Researcher: A phenylalanine on a helix of the target, a nucleotidyltransferase domain-containing protein from Spirochaetales, sits among the aromatic rings of our starting nanobody.

Target: MEDWPVTMRRFLQRRRMQRERTHQELHQRAAAQARDVVELIGQRYRPRRIIQWGSVLHPELFREFSDIDIAVEGITDPELFFRLVGDAEKLTTFPLDIVQLEQIDPAYRALILRKGVVVYECPQ

Starting nanobody: QVQLVESGGGLVQPGGSLRLSCVASGFVSIYAATNWFRQAPGKEREFVAGVSGKFGSTYYADSVKGRFTVSRDDAKNTVYLQMNSLKPEDTGVYYCKRYDKRYGEDLWGQGTQVTVSS

The predicted pose of the binder on its target:
């Protein structure tokens, strides 16, 4: 028979592992939806680049309140941009944050380019 | 059921200011885009300004940039359009729009009239 301290450690470990599995599944769904968003934007709007950044790049940190963070370069017409955002919103159940790389503070632009991953670049 | 209600329109002289509100009556994600459109008589509805994302990124049609400001109060489920230096060309019915992910539908308010006239 196991002592109470050993039984408690097993209980806590199982609970931790279940949470980790749940978070992994959540991240997998977010990553898949982020790919769908990138594909639609690339296909329909042909931006210069799309940069994925934020918590989607970090599976171990992704949580229930995490978002999909995307920067778009080469869509500076505000009419095109609002349409792009609307189209992307329809492809995901996660919170979606899309920024125009040209319109954000230069320090944030540099940070996104340094820490992000280019996930689309226009062939031309 | 989420409903959008615009308010704050009215008659104002050129150079004046108005603040429009778009209030959501149900659950709305703070990340979802809220876009303002306007429609003058005999013209197509045109984009004016919007706000989206966790950090409230804003974007503006060239015709209003520098004069209009979009802001958001998440606690009140409200998006504002501050309109300064109003011109007769800004006259029209102003609408707010959101996408409701739960039902897969675009939601539009019923509009609020803005008239800029001497």
């Amino acid at each position: 028979m196991e002592d109470w301290p050993v039984t408690m450690r097993r209980f806590l470990q199982r609970r931790r592992m279940q949470r980790e599995r749940t978070h992994q599944e959540l991240h997998q769904r977010a990553a898949a939806q982020a790919r769908d968003v990138v594909e639609l934007i690339g296909q329909r709007y042909r931006p210069r680049r799309i940069i994925q950044w934020g918590s989607v790049l970090h599976p171990e940190l992704f949580r229930e309140f995490s978002d999909i963070d995307i920067a778009v370069e080469g869509i500076t017409d505000p009419e095109l941009f609002f349409r792009l955002v609307g189209d992307a919103e329809k492809l995901t159940t996660f919170p979606l944050d899309i920024v125009q790389l040209e319109q954000i503070d230069p320090a944030y632009r540099a940070l996104i380019l340094r820490k992000g991953v280019v996930v689309y670049e226009c062939p031309q | 059921q989420v409903q959008l209600v615009e308010s704050g329109g009215g008659l104002v002289q050129p150079g004046g200011s108005l603040r429009l509100s778009c209030v959501a009556s149900g659950f709305v994600s703070i990340y979802a885009a809220t876009n303002w459109f306007r429609q003058a008589p005999g013209k197509e509805r045109e984009f004016v300004a919007g706000v989206s994302g966790k950090f409230g990124s804003t974007y503006y049609a060239d015709s209003v940039k520098g004069r209009f400001t979009v802001s958001r109060d998440d606690a009140k489920n409200t998006v504002y359009l501050q309109m300064n230096s109003l011109k007769p060309e800004d006259t029209g019915v102003y609408y707010c729009k959101r996408y409701d992910k739960r039902y897969g539908e675009d939601l539009w308010g019923q509009g609020t009239q803005v008239t800029v006239s001497s």

How do they meet?

Modeller: That is target F82, numbering each chain sequentially and not by an antibody scheme. Binder F37, F47 and Y59 surround it, while CDR1 and CDR3 reach the target's E89 to P95 stretch. All structures and binding effects here are computed predictions, not measurements.

Researcher: What does the binder swap A32->G do in CDR1?

Modeller: Predicted affinity is higher, and the swap is kept. Both residues only graze target E89, so contacts don't explain the gain. Glycine's backbone freedom may help the loop settle.

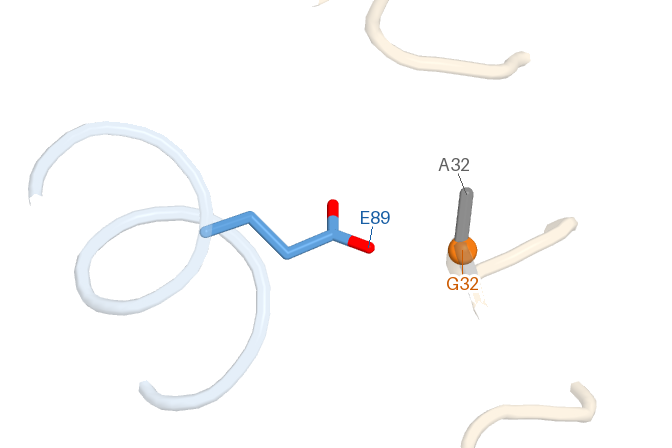
A32->G near target E89, with the old side chain gray, the new one orange and target residues blue. The close-ups each come from a single predicted structure, whose polar contacts are dashed; the description keeps to bonds found in a majority of the models.

Researcher: Building on that, G53->I + Y99->D?

Modeller: This variant is far less likely to bind, by the model, and has no reliable placement. Binder G53 skimmed target L96 and D97, while Y99 lay against target E89 and K90. Aspartate might repel E89, or isoleucine might crowd the target's strand.

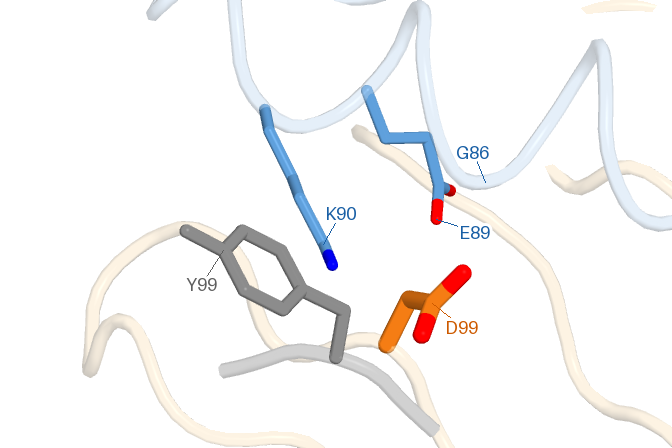
Y99->D overlaid on the earlier pose, with target G86, E89 and K90.

Researcher: And G32->V + Y59->R?

Modeller: The pair is predicted to impair binding severely. Binder G32 was beside target E89 and Y59 rested on target F81 and F82, but now the docking is uncertain. Either a stiffer loop or a charge against those rings could be responsible.

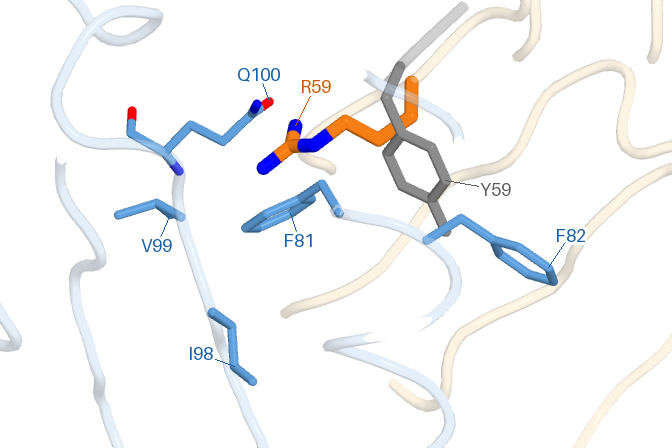
Y59->R with target F81, F82 and I98 to Q100.

Researcher: What about A33->H + S57->N?

Modeller: Predicted affinity is much lower. Binder A33 made a backbone hydrogen bond to target E89; histidine contacts target V85 and bonds to E89 and the L96 backbone. Binder position 57 trades faint contact with target I98 and V99 for a hydrogen bond to Q100. These added contacts don't explain the loss.

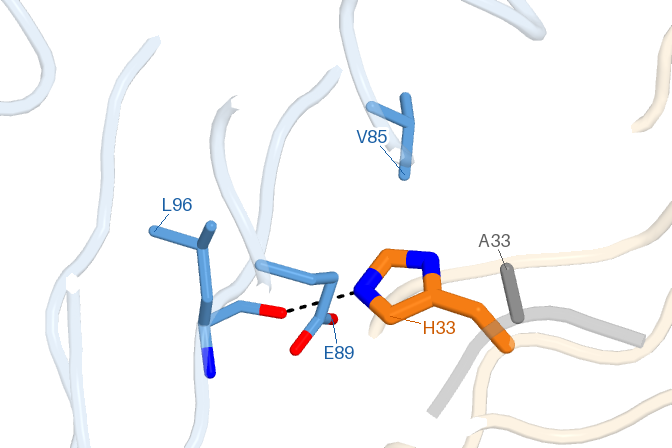
A33->H with target V85, E89 and L96.

Researcher: How does Y59->H fare alone?

Modeller: It is predicted to destabilize the complex greatly, leaving no dependable pose. Histidine is smaller and more polar, so it probably covers target F81 and F82 less well than this CDR2 tyrosine.

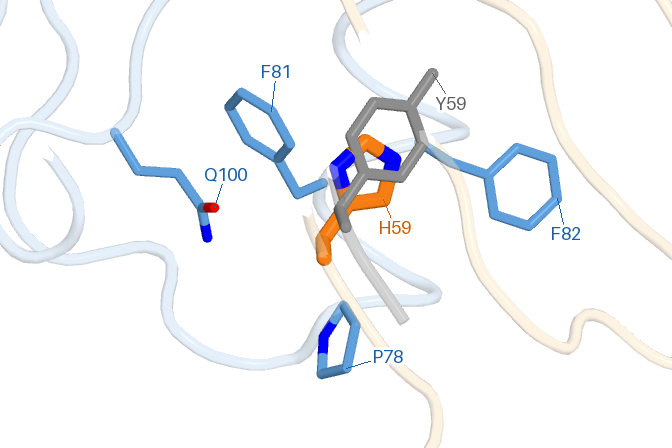
Y59->H with target P78, F81, F82 and Q100.

Researcher: And Y59->F?

Modeller: Predicted affinity is far lower, with the binder's position unresolved. The ring that met target F81 and F82 remains, which suggests the hydroxyl matters, although those contacts don't show why.

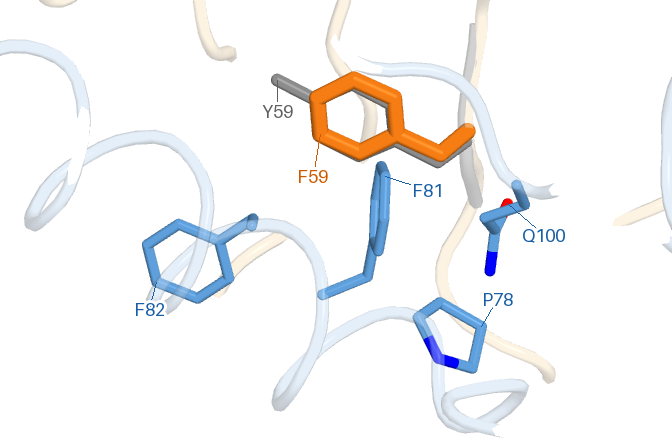
Y59->F with target P78, F81, F82 and Q100.

Researcher: What about Y59->F + Y99->F?

Modeller: By the model, it is much less likely to bind. The rings that faced target F81, F82, E89 and K90 lose their hydroxyls, and no trustworthy arrangement emerges. Y59->F was already damaging alone, so this says little about Y99->F.

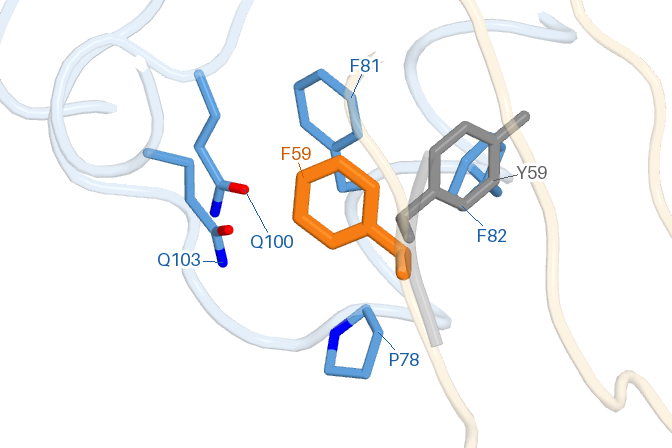
Y59->F with target P78, F81, F82, Q100 and Q103.

Researcher: G32->P + K54->N?

Modeller: These swaps are predicted to impair binding heavily, and the new contacts can't be placed. Binder G32 grazed target E89, and K54 brushed target D67 and D97. Proline may constrain CDR1, while asparagine removes a positive charge that plausibly suits those acids.

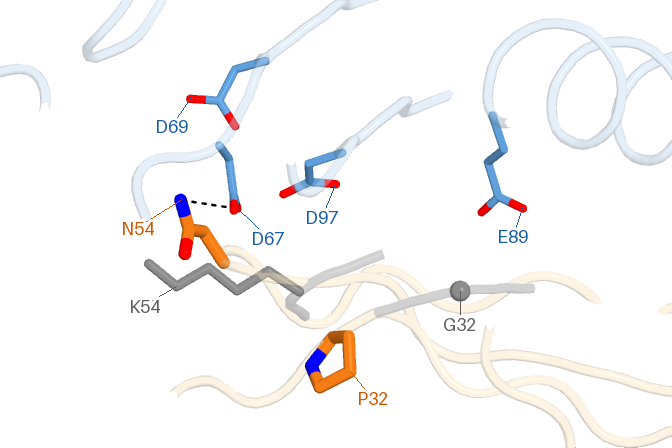
K54->N and G32->P with target D67, D69, E89 and D97.

Researcher: What happens with G32->D + A33->N?

Modeller: Predicted affinity is lower. Binder D32 finds no lasting contact, and N33 leans on target V85 without alanine's backbone bond to E89. Binder Y31 also loses target P95, and K101 its bond to target T92. An acid near E89 may displace the loop, though neither swap is isolated.

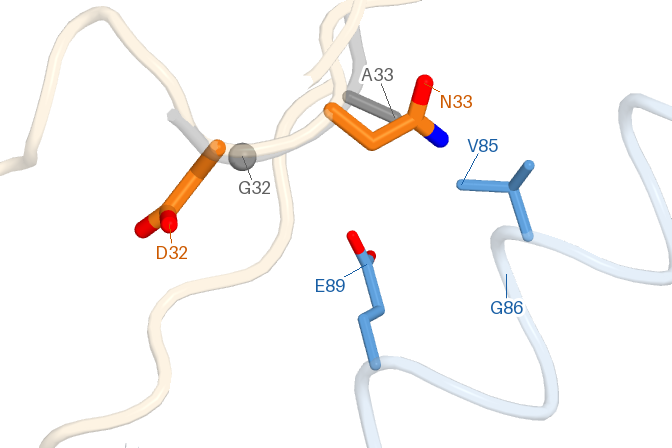
A33->N and G32->D with target V85, G86 and E89.

Researcher: And N35->L + K54->Y + F55->N + Y99->K?

Modeller: Together they are predicted to destabilize the complex severely. Previously, binder N35 met target F82, K54 and F55 lightly touched the surface around target D97, and Y99 covered target E89 and K90. Without a credible new pose, the cause stays open.

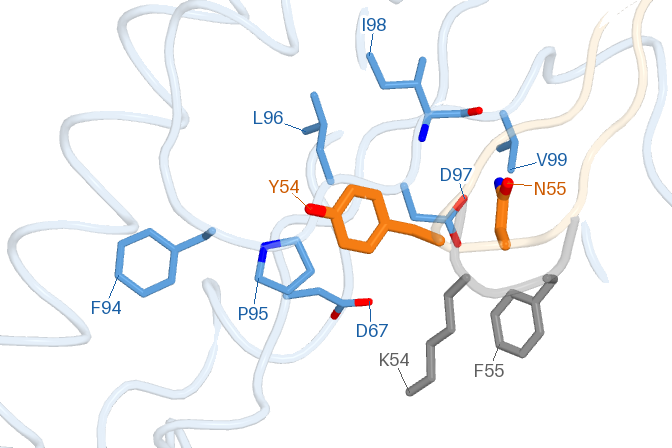
K54->Y and F55->N overlaid on the earlier pose, with target D67 and F94 to V99.

Researcher: What about Y31->I + G50->L?

Modeller: Predicted affinity is much higher, making this the best design so far. Where binder Y31 met target P95, isoleucine also reaches D67 and D97. Leucine contacts target F82, probably filling a hydrophobic gap that glycine left empty.

Binder K54 gains a salt bridge and a backbone hydrogen bond to target D97. Binder Y59 leaves target F82 and bonds to the Q100 backbone, while binder K101 loses its bond to target F94. The pair seems to seat CDR2 better along the target's strand, but the credit can't be divided.

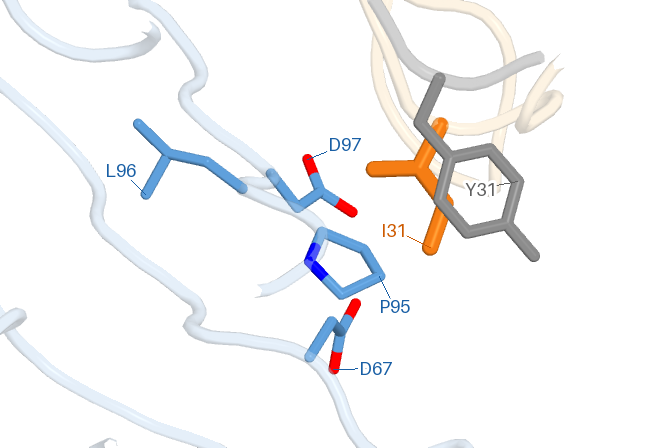
Y31->I with target D67, P95, L96 and D97.

Researcher: From there, F55->L + S57->L + T58->A + Y103->S?

Modeller: The set is predicted to improve binding and is carried forward. Binder L55 keeps the contact with target Y108, and L57 presses against target V99, which serine only skimmed. Binder position 58 still grazes target Q103, and binder position 103 still has no regular partner. Binder I31 adds target L96, and K101 regains its bond to target F94. Leucine against valine is a plausible hydrophobic gain, though no swap is tested alone.

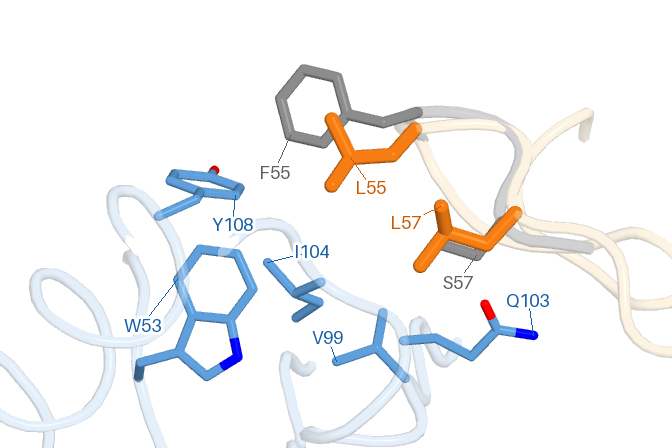
S57->L and F55->L with target W53, V99, Q103, I104 and Y108.

Researcher: What does K101->F do in CDR3?

Modeller: The variant is less likely to bind, by the model. Lysine hydrogen-bonded to the backbone of target E89, T92 and F94. Phenylalanine lies against target T93, F94 and P95 but has no donor for those carbonyls, which probably explains the loss. Binder K97 also ends up near the like-charged target K90.

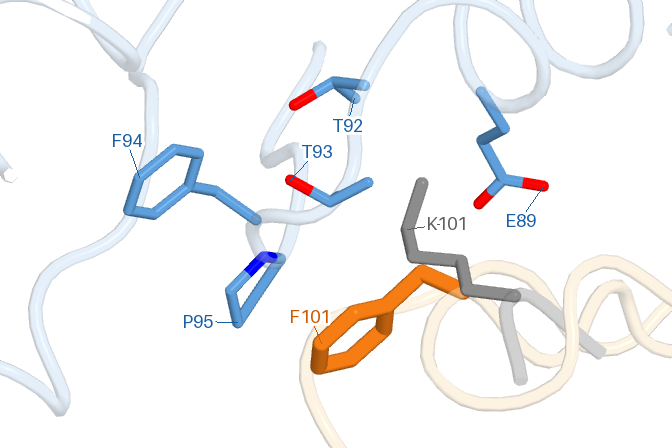
K101->F with target E89 and T92 to P95.

Researcher: And N35->Y + K54->S + Y59->E + K101->G?

Modeller: Predicted affinity is far lower, and the pose is uncertain. Binder N35 only grazed target F82, but the other swaps remove K54's salt bridges to target D67, D69 and D97, Y59's ring against target F81, and K101's bonds to the target backbone. Any of these changes could contribute.

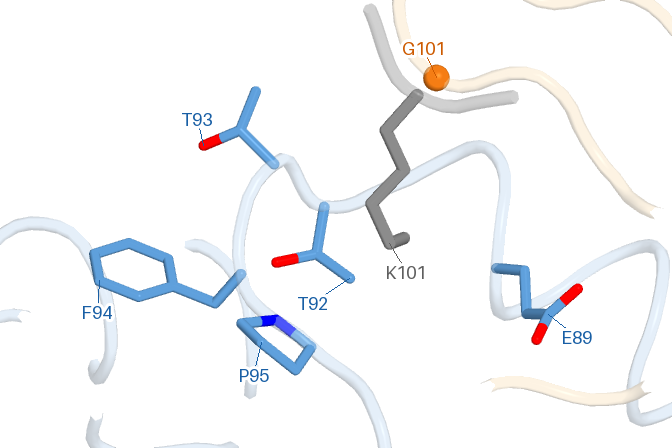
K101->G overlaid on the earlier pose, with target E89 and T92 to P95.

Researcher: How about I31->Y + S52->Y?

Modeller: They are predicted to destabilize the complex greatly. Binder position 31 loses its hold on target D67 and P95 to D97. Binder Y52 meets target F81 and V85 and bonds to the backbone of I98, which serine merely brushed. The pose shifts, and binder F37 and F47 leave target F82, so the added bulk may pry the framework away.

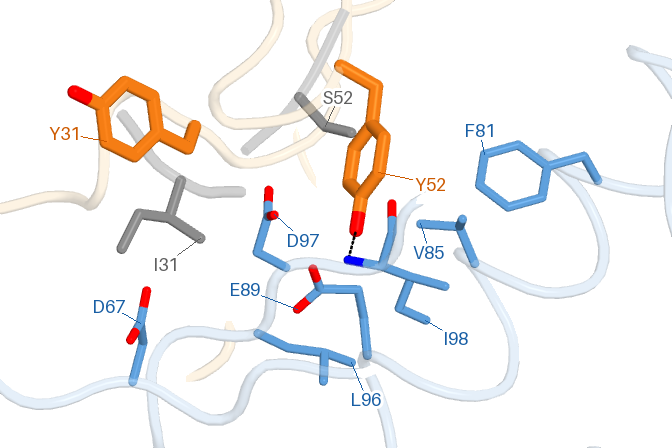
S52->Y and I31->Y with target D67, F81, V85, E89 and L96 to I98.

Researcher: And I31->V?

Modeller: Predicted affinity is about the same, so isoleucine stays. Valine keeps target P95, L96 and D97 but misses D67, suggesting that this contact matters little.

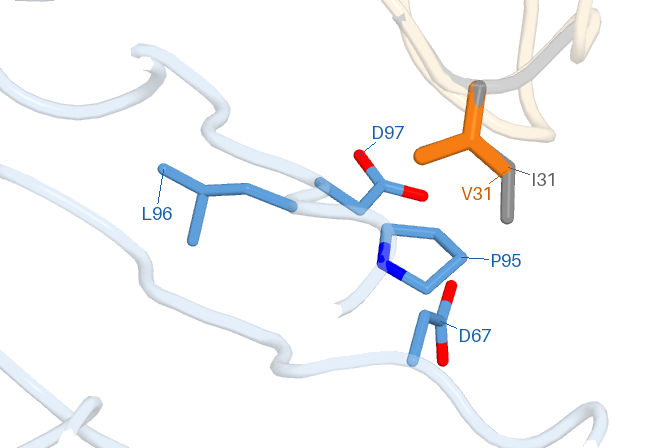
I31->V with target D67, P95, L96 and D97.

Researcher: What about S52->V + K101->R?

Modeller: By the model, it is about as likely to bind, and neither swap is kept. Valine, like serine, grazes target I98, and it also brushes V85. Arginine replaces lysine's bonds with one to the backbone of target T93 and rests on F94 and P95, while binder L57 loses target V99. A positive hydrogen-bond donor may be what that target loop needs.

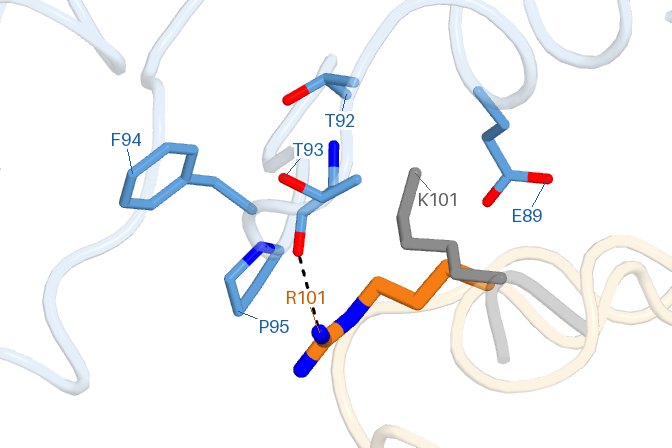
K101->R with target E89 and T92 to P95.

Researcher: Which design is best overall?

Modeller: The one carrying Y31->I + A32->G + G50->L + F55->L + S57->L + T58->A + Y103->S. Its predicted affinity is far higher than the starting nanobody's, and its interface is modelled with confidence.

Final nanobody: QVQLVESGGGLVQPGGSLRLSCVASGFVSIIGATNWFRQAPGKEREFVALVSGKLGLAYYADSVKGRFTVSRDDAKNTVYLQMNSLKPEDTGVYYCKRYDKRSGEDLWGQGTQVTVSS

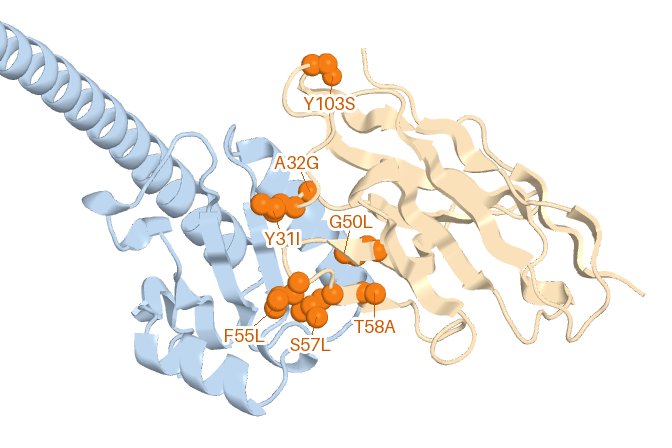
The final complex, with the target pale blue, the binder pale orange and side chains that differ from the start as orange spheres.

Researcher: What does this target want from a binder?

Modeller: The predictions favor a hydrophobic cover for target F82, supplied by binder F37, F47 and L50. At binder position 59 they favor tyrosine, which meets target F81 and bonds to the Q100 backbone; even phenylalanine was a poor substitute.

Along target P95 to V99, they favor isoleucine or valine at binder position 31 and, less certainly, leucine at 57. Binder K54 complements the acidic patch of target D67, D69 and D97, while a positive donor at binder position 101 suits the backbone around target T92 to F94. Near target E89 and K90, the favored binder has small G32 and A33, the Y99 ring, and D106 forming a salt bridge with K90.

They argue against replacing binder Y59 or putting phenylalanine at 101. Larger residues at binder positions 32 and 33, tyrosine at 52 and loss of K54 also look risky, though that evidence comes only from combined swaps.